# Swapping residues in an antibody Fv against diguanylate cyclase

The target is a diguanylate cyclase from Enterobacteriaceae, possibly a single domain of it: MHRWTFLQKGTMGINRKDIDKLFTGRTVISSIYMDDITQENVMSFLTPVYLAGTLKGIVMVDVNQDNLKNIFYTQDRPLVWRYLNVTLKDMDSGKEILINQSKK

The starting Fv, with VH and VL each numbered sequentially: VH: QVQLQQSGPEDVKPGASVKISCKASGYSISDTYKIWNWVKQSPGKGLEWLAHILDDGAALYNPSLKSRATLTVDKSSSTVYLELRSLTSEDSSVYYCARAEIDDNDDYVDYWGQGTTVTVSS VL: DIVMTQTPSSLPVSLGDQASISCRSSQSLRNFFFPNDLEWYLQKPGQSPKLLIYKASNRASGVPDRFSGSGSGTDFTLKISRVEAEDLGIYYCFQRVTTQLTFGAGTKLELK

Structure prediction before any mutation:
């Protein structure tokens, strides 16, 4: 199951209003929800990506609930990536691209 | 139950700016998500979406406006404004406002204003 | 950007005929957040547009059941089971799926 399918099902606590805000350039934060792929509670951060002033994609960053403290207290940038699942939604094609997979 | 009333026609010269208002009146379902749209219709042509604005002021614009437009909303008066700058004869059109009201079940109610004619003539 | 191509551009009918209007997107809408956010509008002469169908197949409040919408992906259809005089005008499809919302060019439903 693609992570973006959770948005279509409404399990992330993100609705049409939130997506309209995202399209205007705002970051949207999900509720804590069960990720059926990892079987973990996660929180997702969605933010727009622009190229030359044009919205080109949406980045979704997923964080396991248990690792939220680690992200806030970690100052070493490469170590922060260990806690993140990062996917990109290309808004021209609708294609989803895995950017980073978290490590435990 | 909701009626959208737009400001009257504008006859202006090239290079000028106009500010069109759209005021909602009447009873609205209180817990709906509201989104205001502006739509252009040139003489003898179809519809072109210009922009929309959320009730908190966040807006999304059609790139065809080339940053010449600004939408604002006054929530206290239920009024939205479209400002168009640096007008040319290609901006001569009827401009419609429309407000969609969307409930928690994703059911739609849609309201349209009467249109505002803008004429740009040298 | 998504181009919405309507066919036909003009549809002559007799009252009581069945009518069918096609709207095709330049790329599939399936992989977007709300892939079925396709709407149909009717604009009668001298009037503002009126919403007929939203989310591809849902009739708006007060729209007669002789109007039906269908389709997904790239191909969408509006059908009128029995055309009445009040149905004459120009029909537009409209997609709200992407960040640049687009109308089709319109289909004029007119008497033969």
């Amino acid at each position: 199951m693609h992570r973006w399918t959770f948005l279509q099902k409404g399990t992330m606590g993100i609705n049409r209003k939130d997506i309209d805000k995202l399209f205007t350039g705002r970051t949207v934060i999900s509720s804590i929800y069960m990720d059926d792929i990892t079987q973990e509670n996660v929180m997702s951060f969605l933010t727009p990506v622009y190229l030359a002033g044009t919205l080109k994609g949406i980045v979704m960053v997923d964080v396991n609930q248990d690792n939220l403290k680690n992200i806030f207290y970690t100052q070493d940038r490469p170590l922060v990536w260990r806690y993140l699942n990062v996917t990109l939604k290309d808004m021209d094609s609708g294609k989803e691209i895995l950017i980073n997979q978290s490590k435990k | 139950q909701v009626q959208l009333q737009q400001s009257g026609p504008e006859d202006v010269k090239p290079g000028a700016s106009v500010k069109i208002s759209c005021k909602a009146s009447g009873y609205s379902i209180s817990d709906t998500y509201k989104i205001w749209n502006w739509v252009k219709q040139s003489p003898g042509k179809g519809l072109e979406w210009l922009a929309h604005i959320l009730d908190d002021g966040a807006a999304l614009y059609n790139p065809s406006l080339k940053s010449r437009a600004t939408l604002t909303v006054d929530k206290s008066s239920s009024t939205v404004y479209l400002e168009l700058r640096s007008l040319t004869s290609e901006d001569s059109s009827v401009y419609y406002c429309a407000r969609a009201e969307i409930d928690d079940n994703d059911d739609y109610v849609d309201y349209w204003g009467q249109g505002t004619t803008v004429t740009v003539s040298s | 950007d998504i181009v919405m191509t309507q066919t036909p551009s003009s549809l002559p009918v007799s009252l009581g005929d069945q009518a069918s209007i096609s709207c095709r997107s330049s790329q599939s809408l399936r992989n977007f957040f709300f892939p079925n956010d396709l709407e149909w509008y009717l604009q009668k002469p001298g009037q503002s547009p009126k919403l007929l169908i939203y989310k591809a197949s849902n009739r708006a409040s007060g729209v007669p059941d002789r109007f039906s919408g269908s389709g997904s992906g790239t191909d969408f259809t509006l059908k009128i089971s029995r055309v009445e005089a009040e149905d004459l005008g120009i029909y537009y499809c409209f997609q709200r799926v992407t960040t640049q919302l687009t109308f089709g060019a319109g289909t004029k439903l007119e008497l033969k």

All structures and changes in binding described here come from prediction, not experiment.

## Step 1: VH leucine 54 to glutamate

What happens when this hydrophobic CDR-H2 residue becomes an acid?

Result: Computed binding goes down sharply, and the starting Fv remains the working design. Leu54 rests against target Asp20 and Lys21, whereas the variant has no reliable pose. Glutamate could pair with the lysine, but repulsion from the aspartate and lost packing may outweigh that.

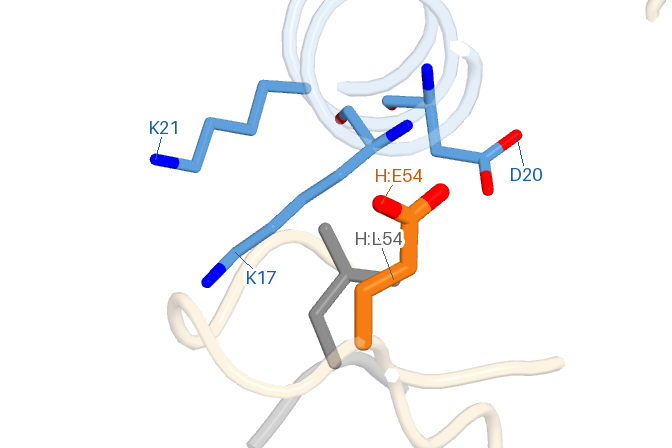
VH leucine 54 (gray) to glutamate (orange), overlaid on the earlier pose, with target Lys17, Asp20 and Lys21 in blue. Throughout, dashed lines are the polar contacts of just the one model drawn; the text follows the consensus of the predictions, so the two can differ.

## Step 2: VL arginine 30, asparagine 31 and phenylalanine 32 to methionine; VL phenylalanine 33 to histidine

How does CDR-L1 respond to four consecutive swaps?

Result: Computed binding is about level, so the working design stands. Phe33 fills a hydrophobic patch of target Trp4, Leu7, Ile19, Phe23, Ile58 and Met91. In a shifted pose, the more polar histidine keeps Trp4 and hydrogen-bonds to target Gln8, Lys89 and Glu96. Met31 retains a backbone bond to target Lys89, and Met32 still meets target Met91. New polar contacts may offset the lost packing.

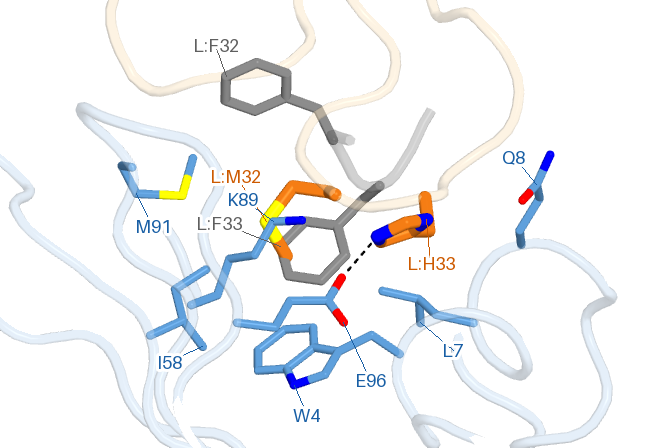
VL phenylalanine 33 to histidine and phenylalanine 32 to methionine, with target residues including Trp4, Gln8, Lys89, Met91 and Glu96.

## Step 3: VH tyrosine 33 to phenylalanine, VH aspartate 55 to serine, VL arginine 96 to threonine

What follows from removing a hydroxyl in CDR-H1 and charges in CDR-H2 and CDR-L3?

Result: Computed binding drops steeply, and the swaps are discarded. Tyr33 lies against target Lys17 and Asp20 and hydrogen-bonds to the latter. Arg96 makes a backbone hydrogen bond to target Arg16, while Asp55 has no lasting contact. The variant cannot be placed confidently, and no single swap can be blamed.

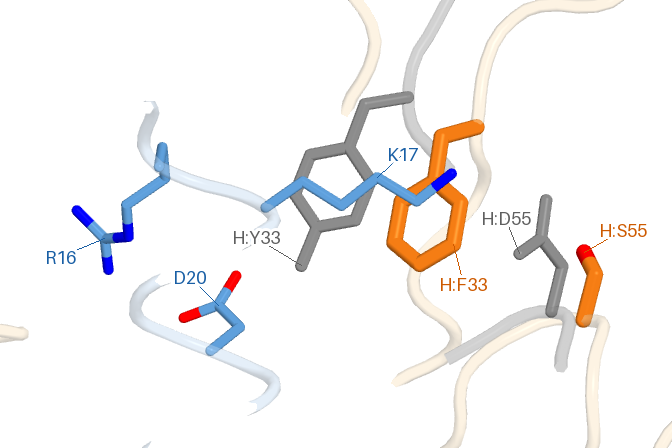
VH tyrosine 33 to phenylalanine and aspartate 55 to serine, overlaid on the earlier pose beside target Arg16, Lys17 and Asp20.

## Step 4: VH tyrosine 33 to phenylalanine, VL phenylalanine 32 to methionine, VL arginine 96 to lysine

What if each swap preserves its residue's aromatic, hydrophobic or basic character?

Result: Computed binding goes far down, and nothing is kept. Besides the Tyr33 and Arg96 contacts, this puts at risk Phe32's packing against target Met91, Ser93 and Gly94. No dependable pose emerges to show which matters.

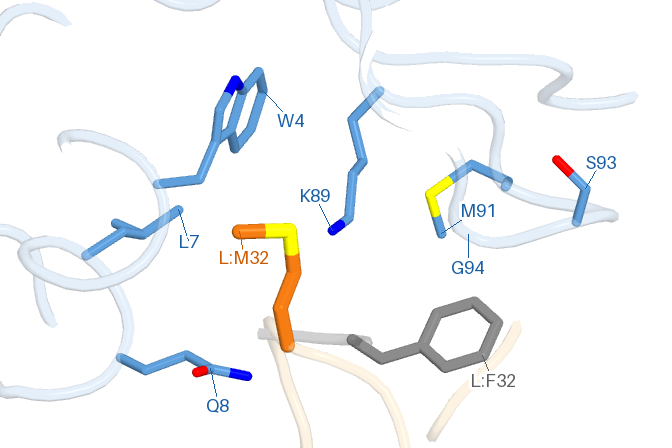
VL phenylalanine 32 to methionine, with target residues including Gln8, Met91, Ser93 and Gly94.

## Step 5: VH tyrosine 33 to glycine, VH alanine 59 to isoleucine, VL arginine 96 to glutamine

How does the Fv fare without the CDR-H1 ring, with more bulk in CDR-H2 and with a neutral amide in CDR-L3?

Result: A large fall in computed binding rules this set out. Ala59 only grazes target Thr24, so the swaps facing target Arg16, Lys17 and Asp20 are likelier causes, though the new pose is too uncertain to tell.

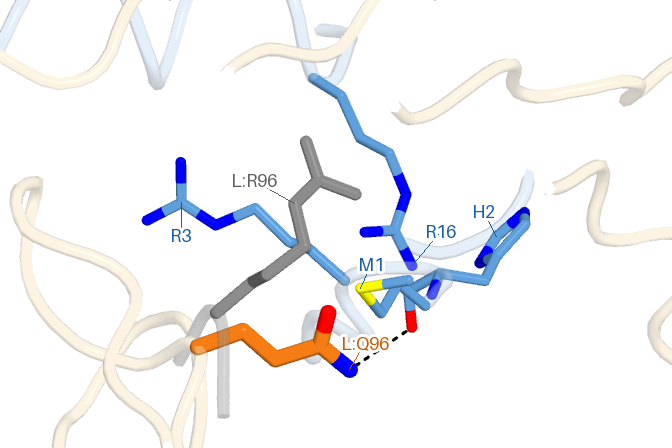
VL arginine 96 to glutamine, with target Met1, His2, Arg3 and Arg16.

## Step 6: VH tyrosine 33 to leucine

What does an aliphatic side chain do at this CDR-H1 position?

Result: Computed binding goes down heavily, so tyrosine stays. The variant finds no convincing pose. Leucine offers neither a flat ring for target Lys17 nor a hydroxyl for target Asp20, suggesting that hydrophobicity alone is insufficient.

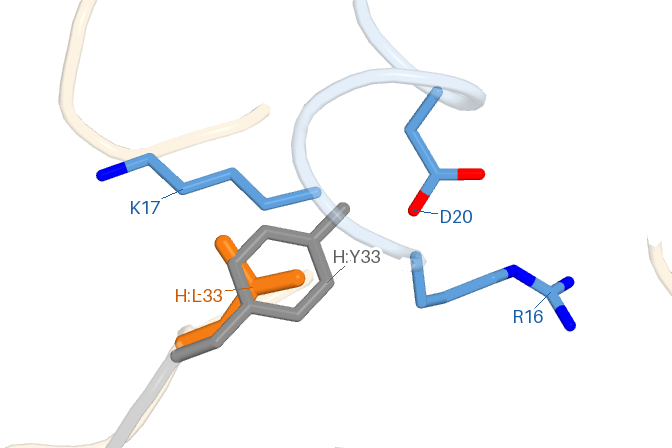
VH tyrosine 33 to leucine, overlaid on the earlier pose beside target Arg16, Lys17 and Asp20.

## Step 7: VH isoleucine 102 to tyrosine, VH aspartate 107 to asparagine, VH tyrosine 108 to glutamate, VL phenylalanine 34 to valine

What comes of reworking CDR-H3 while shrinking a CDR-L1 side chain?

Result: Computed binding goes up, and this becomes the working design. Unlike isoleucine, Tyr102 settles against target Arg16, as VH Tyr33 now does too. Val34 keeps target Ile19 but gives up Asn15 and Arg16, while VH 107 and 108 make no consistent contact. Aromatic rings suit arginine's flat, charged end, which may help, but no swap is tested alone.

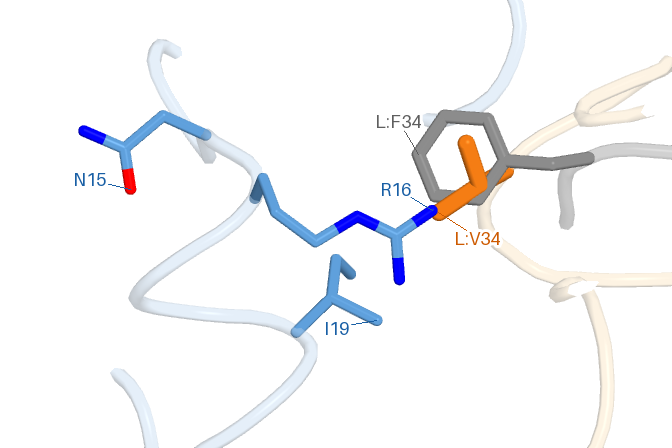
VL phenylalanine 34 to valine, with target Asn15, Arg16 and Ile19.

## Step 8: VL arginine 30 to aspartate

What does reversing this CDR-L1 charge do?

Result: Computed binding hardly moves, and the swap is not adopted. Position 30 loses its backbone bond to target Gln8, and VL Phe33 trades target Trp4 and Phe23 for Ile14. A new salt bridge from VL Arg96 to target Asp20 may compensate.

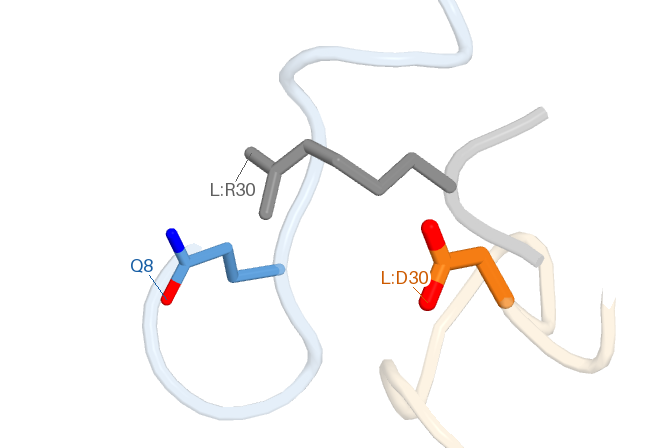
VL arginine 30 to aspartate, with target Gln8.

## Step 9: VH tyrosine 33 to serine

How does a hydroxyl without a ring perform in CDR-H1?

Result: Computed binding falls a long way, and tyrosine is retained. Tyr33 spans target Arg16, Lys17 and Asp20, whereas the serine variant has no trustworthy pose. Serine is probably too short to supply that packing or reach the aspartate.

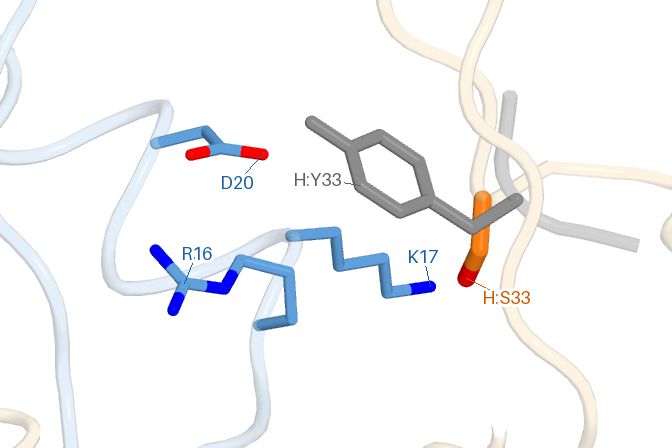
VH tyrosine 33 to serine, with target Arg16, Lys17 and Asp20.

## Step 10: VH aspartate 110 to valine, VL arginine 30 to aspartate, VL asparagine 31 to serine

What if the CDR-L1 charge reversal comes with a smaller neighbor and one less acid in CDR-H3?

Result: Computed binding rises, and all three swaps are carried forward. Asp30 only brushes target Gln8, Ser31 keeps the backbone bond to target Lys89, and Val110 has no stable contact. Elsewhere, salt bridges form from VH Asp106 to target Arg16 and from VL Arg96 to target Asp20, so the benefit may be indirect. Asp30 alone changed little, suggesting that at least one companion matters.

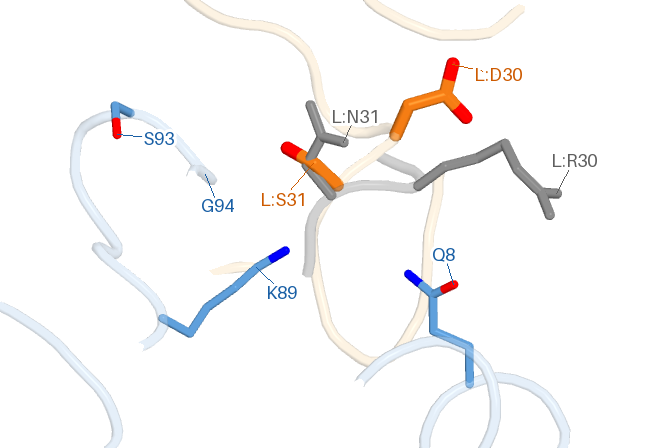
VL asparagine 31 to serine and arginine 30 to aspartate, with target Gln8, Lys89, Ser93 and Gly94.

## Step 11: VH tyrosine 33 to aspartate, VH tyrosine 102 to tryptophan, VL phenylalanine 32 to alanine

What happens when three interface rings become an acid, a larger ring and a methyl group?

Result: Computed binding goes down greatly, leaving the working design unchanged. Asp33 forms a salt bridge with target Lys21 in place of tyrosine's contacts, Trp102 lies against target Arg16 and Lys17, and Ala32 exchanges target Gln8 and Met91 for Lys89. The VH Asp106 bridge disappears. The new contacts apparently cannot replace the old.

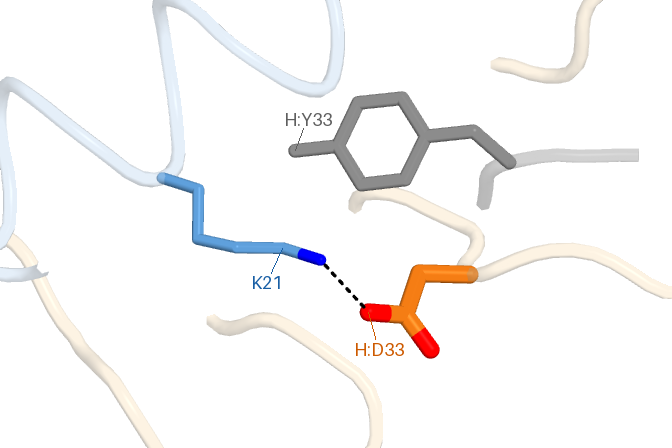
VH tyrosine 33 to aspartate beside target Lys21, with the old binder overlaid on the new pose.

## Step 12: VH leucine 60 to arginine, VL glutamine 27 to glutamate, VL aspartate 37 to leucine

What is the effect of adding two charges and removing one across CDR-H2 and CDR-L1?

Result: The set is dropped, as computed binding goes sharply down. Leu60 only skims target Phe23 and Thr24, and Gln27 skims target Asp92, but Asp37 forms a salt bridge with target Arg16. Losing that bridge is a plausible cause, although there is no reliable pose to check.

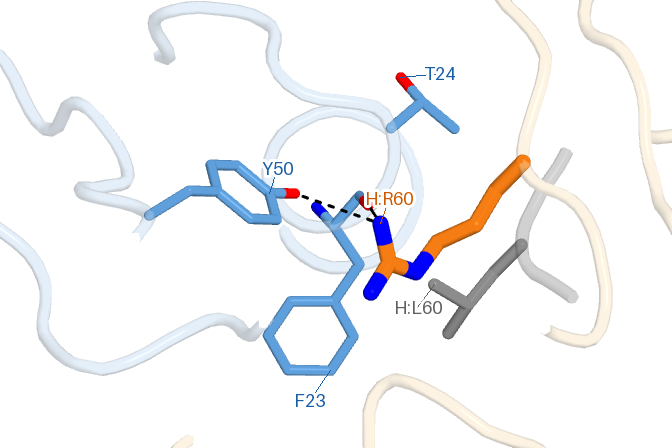
VH leucine 60 to arginine, with target Phe23, Thr24 and Tyr50.

## Step 13: VH tyrosine 102 to isoleucine, VL serine 31 to asparagine, VL arginine 96 to serine, VL leucine 101 to tyrosine

How do two reversions combine with two CDR-L3 swaps?

Result: Computed binding ends up far lower, and none is adopted. Ser96 and Tyr101 both hydrogen-bond to target Arg16, and Ile102 still touches it. However, the salt bridges of VL Arg96 and VH Asp106 vanish, and Asn31 scarcely reaches target Lys89. Those losses may outweigh the added hydrogen bonds.

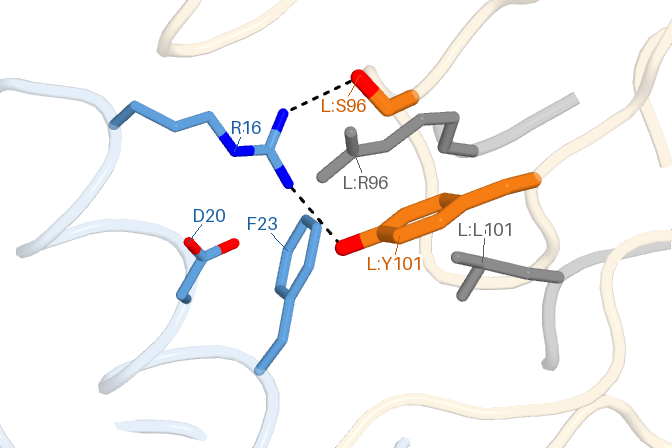
VL arginine 96 to serine and leucine 101 to tyrosine, with target Arg16, Asp20 and Phe23.

## Step 14: VH leucine 60 to alanine, VL phenylalanine 32 to leucine, VL threonine 99 to valine

What do aliphatic replacements in CDR-H2, CDR-L1 and CDR-L3 bring?

Result: Computed binding goes down, so the working design holds. Ala60 meets target Thr24, Leu32 leaves target Met91 to nestle among Trp4, Leu7, Gln8 and Lys89, and Val99 keeps threonine's contacts with target Phe23 and Leu55. These contacts do not explain the decline.

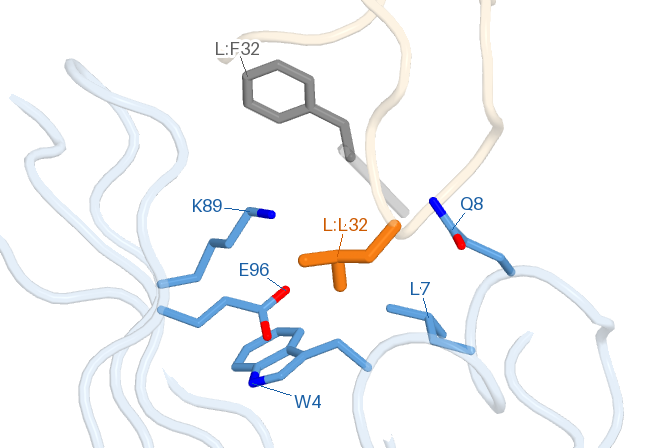
VL phenylalanine 32 to leucine near target Trp4, Leu7, Gln8, Lys89 and Glu96, with the old binder overlaid on the new pose.

## Step 15: VH aspartate 56 to glycine, VH aspartate 106 to glycine, VL arginine 96 to phenylalanine

What if charged residues in CDR-H2, CDR-H3 and CDR-L3 all turn neutral?

Result: Computed binding plunges, and the charges stay. In the working design they form salt bridges with target Arg26, Arg16 and Asp20, respectively. The replacements cannot, which may be why the variant lacks a credible pose.

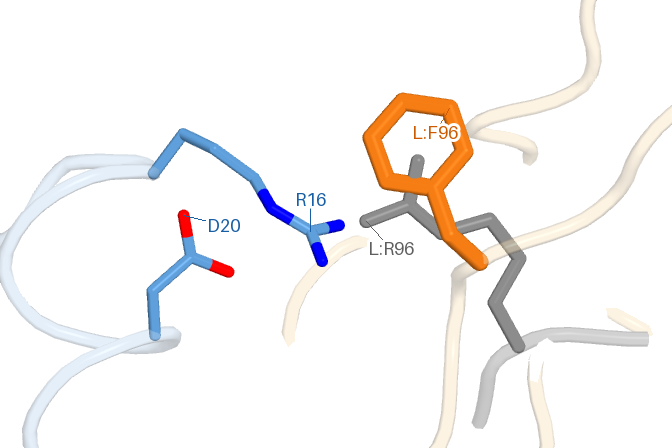
VL arginine 96 to phenylalanine, with target Arg16 and Asp20.

## Step 16: VH alanine 100 to arginine

How does a long, basic side chain fare early in CDR-H3?

Result: Computed binding goes up, and the swap joins the working design. Neither residue contacts the target steadily, so the effect is presumably indirect. VH Asp56 gains a salt bridge to target Lys21, VH Ala58 reaches target Arg26, and VL Phe32 meets target Trp4. Meanwhile, VH Tyr33 and Tyr102 release target Arg16.

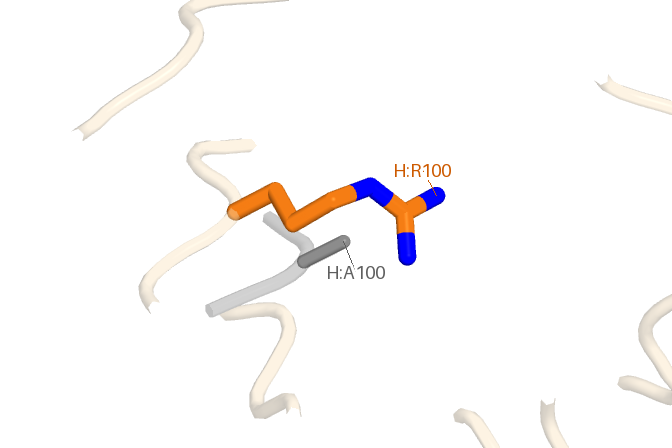
VH alanine 100 to arginine, with no target residue near enough to draw.

## Step 17: VL arginine 96 to glycine

What happens when this CDR-L3 position loses its side chain entirely?

Result: Computed binding goes down steeply, so arginine remains. Arg96 holds a backbone hydrogen bond to target Arg16 despite their like charges. Glycine hardly touches that residue, although VH Tyr102 now engages it. Since every variant replacing Arg96 fares badly, its side chain may help shape the loop or complement nearby target Asp20.

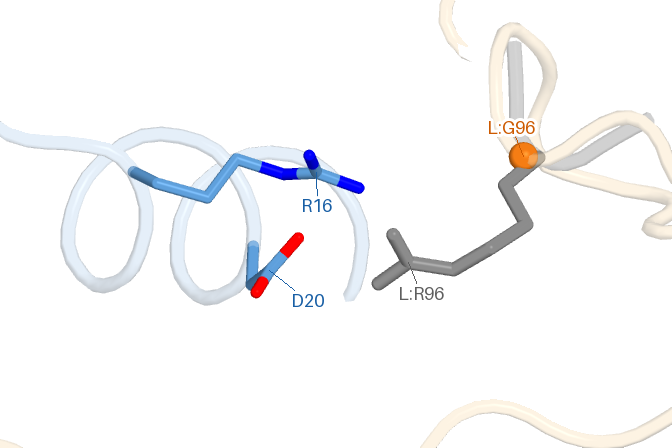
VL arginine 96 to glycine, with target Arg16 and Asp20.

## What this target wants from a binder

The best design overall comes from step 16: VH: QVQLQQSGPEDVKPGASVKISCKASGYSISDTYKIWNWVKQSPGKGLEWLAHILDDGAALYNPSLKSRATLTVDKSSSTVYLELRSLTSEDSSVYYCARREYDDNDNEVVYWGQGTTVTVSS VL: DIVMTQTPSSLPVSLGDQASISCRSSQSLDSFFVPNDLEWYLQKPGQSPKLLIYKASNRASGVPDRFSGSGSGTDFTLKISRVEAEDLGIYYCFQRVTTQLTFGAGTKLELK

It carries VH Arg100, Tyr102, Asn107, Glu108 and Val110, with VL Asp30, Ser31 and Val34. Its computed binding is far above the start's, and its interface is predicted with moderate confidence.

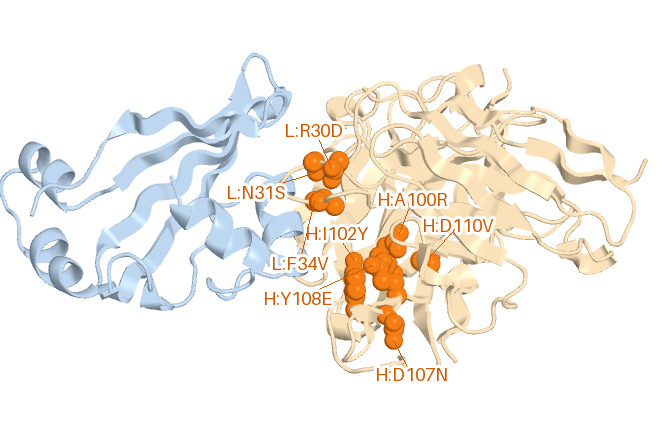
The final complex, with the target pale blue, the binder pale orange and side chains that differ from the start as orange spheres.

Along the target's charged helix and adjoining loop, the predictions favor tyrosine at VH 33 for target Lys17 and Asp20, leucine at VH 54 for target Asp20 and Lys21, and arginine at VL 96 beside target Arg16. Single swaps support all three. They also favor aspartates at VH 56, facing target Lys21 and Arg26, and at VL 37, facing target Arg16, though that evidence comes from combined swaps.

On the target's hydrophobic surface, the favored design sets VL Phe32 and Phe33 against Trp4, with Phe33 also covering Ile19, Ile58 and Met91. The smaller VL Val34 and Thr99 meet target Phe23. CDR-L1 appears fairly tolerant of change, and every predicted gain includes a swap at a CDR-H3 position that had no steady contact.

The predictions argue against replacing VH Tyr33 or VL Arg96, putting an acid at VH 54, or stripping away the aspartates that pair with the target's basic residues.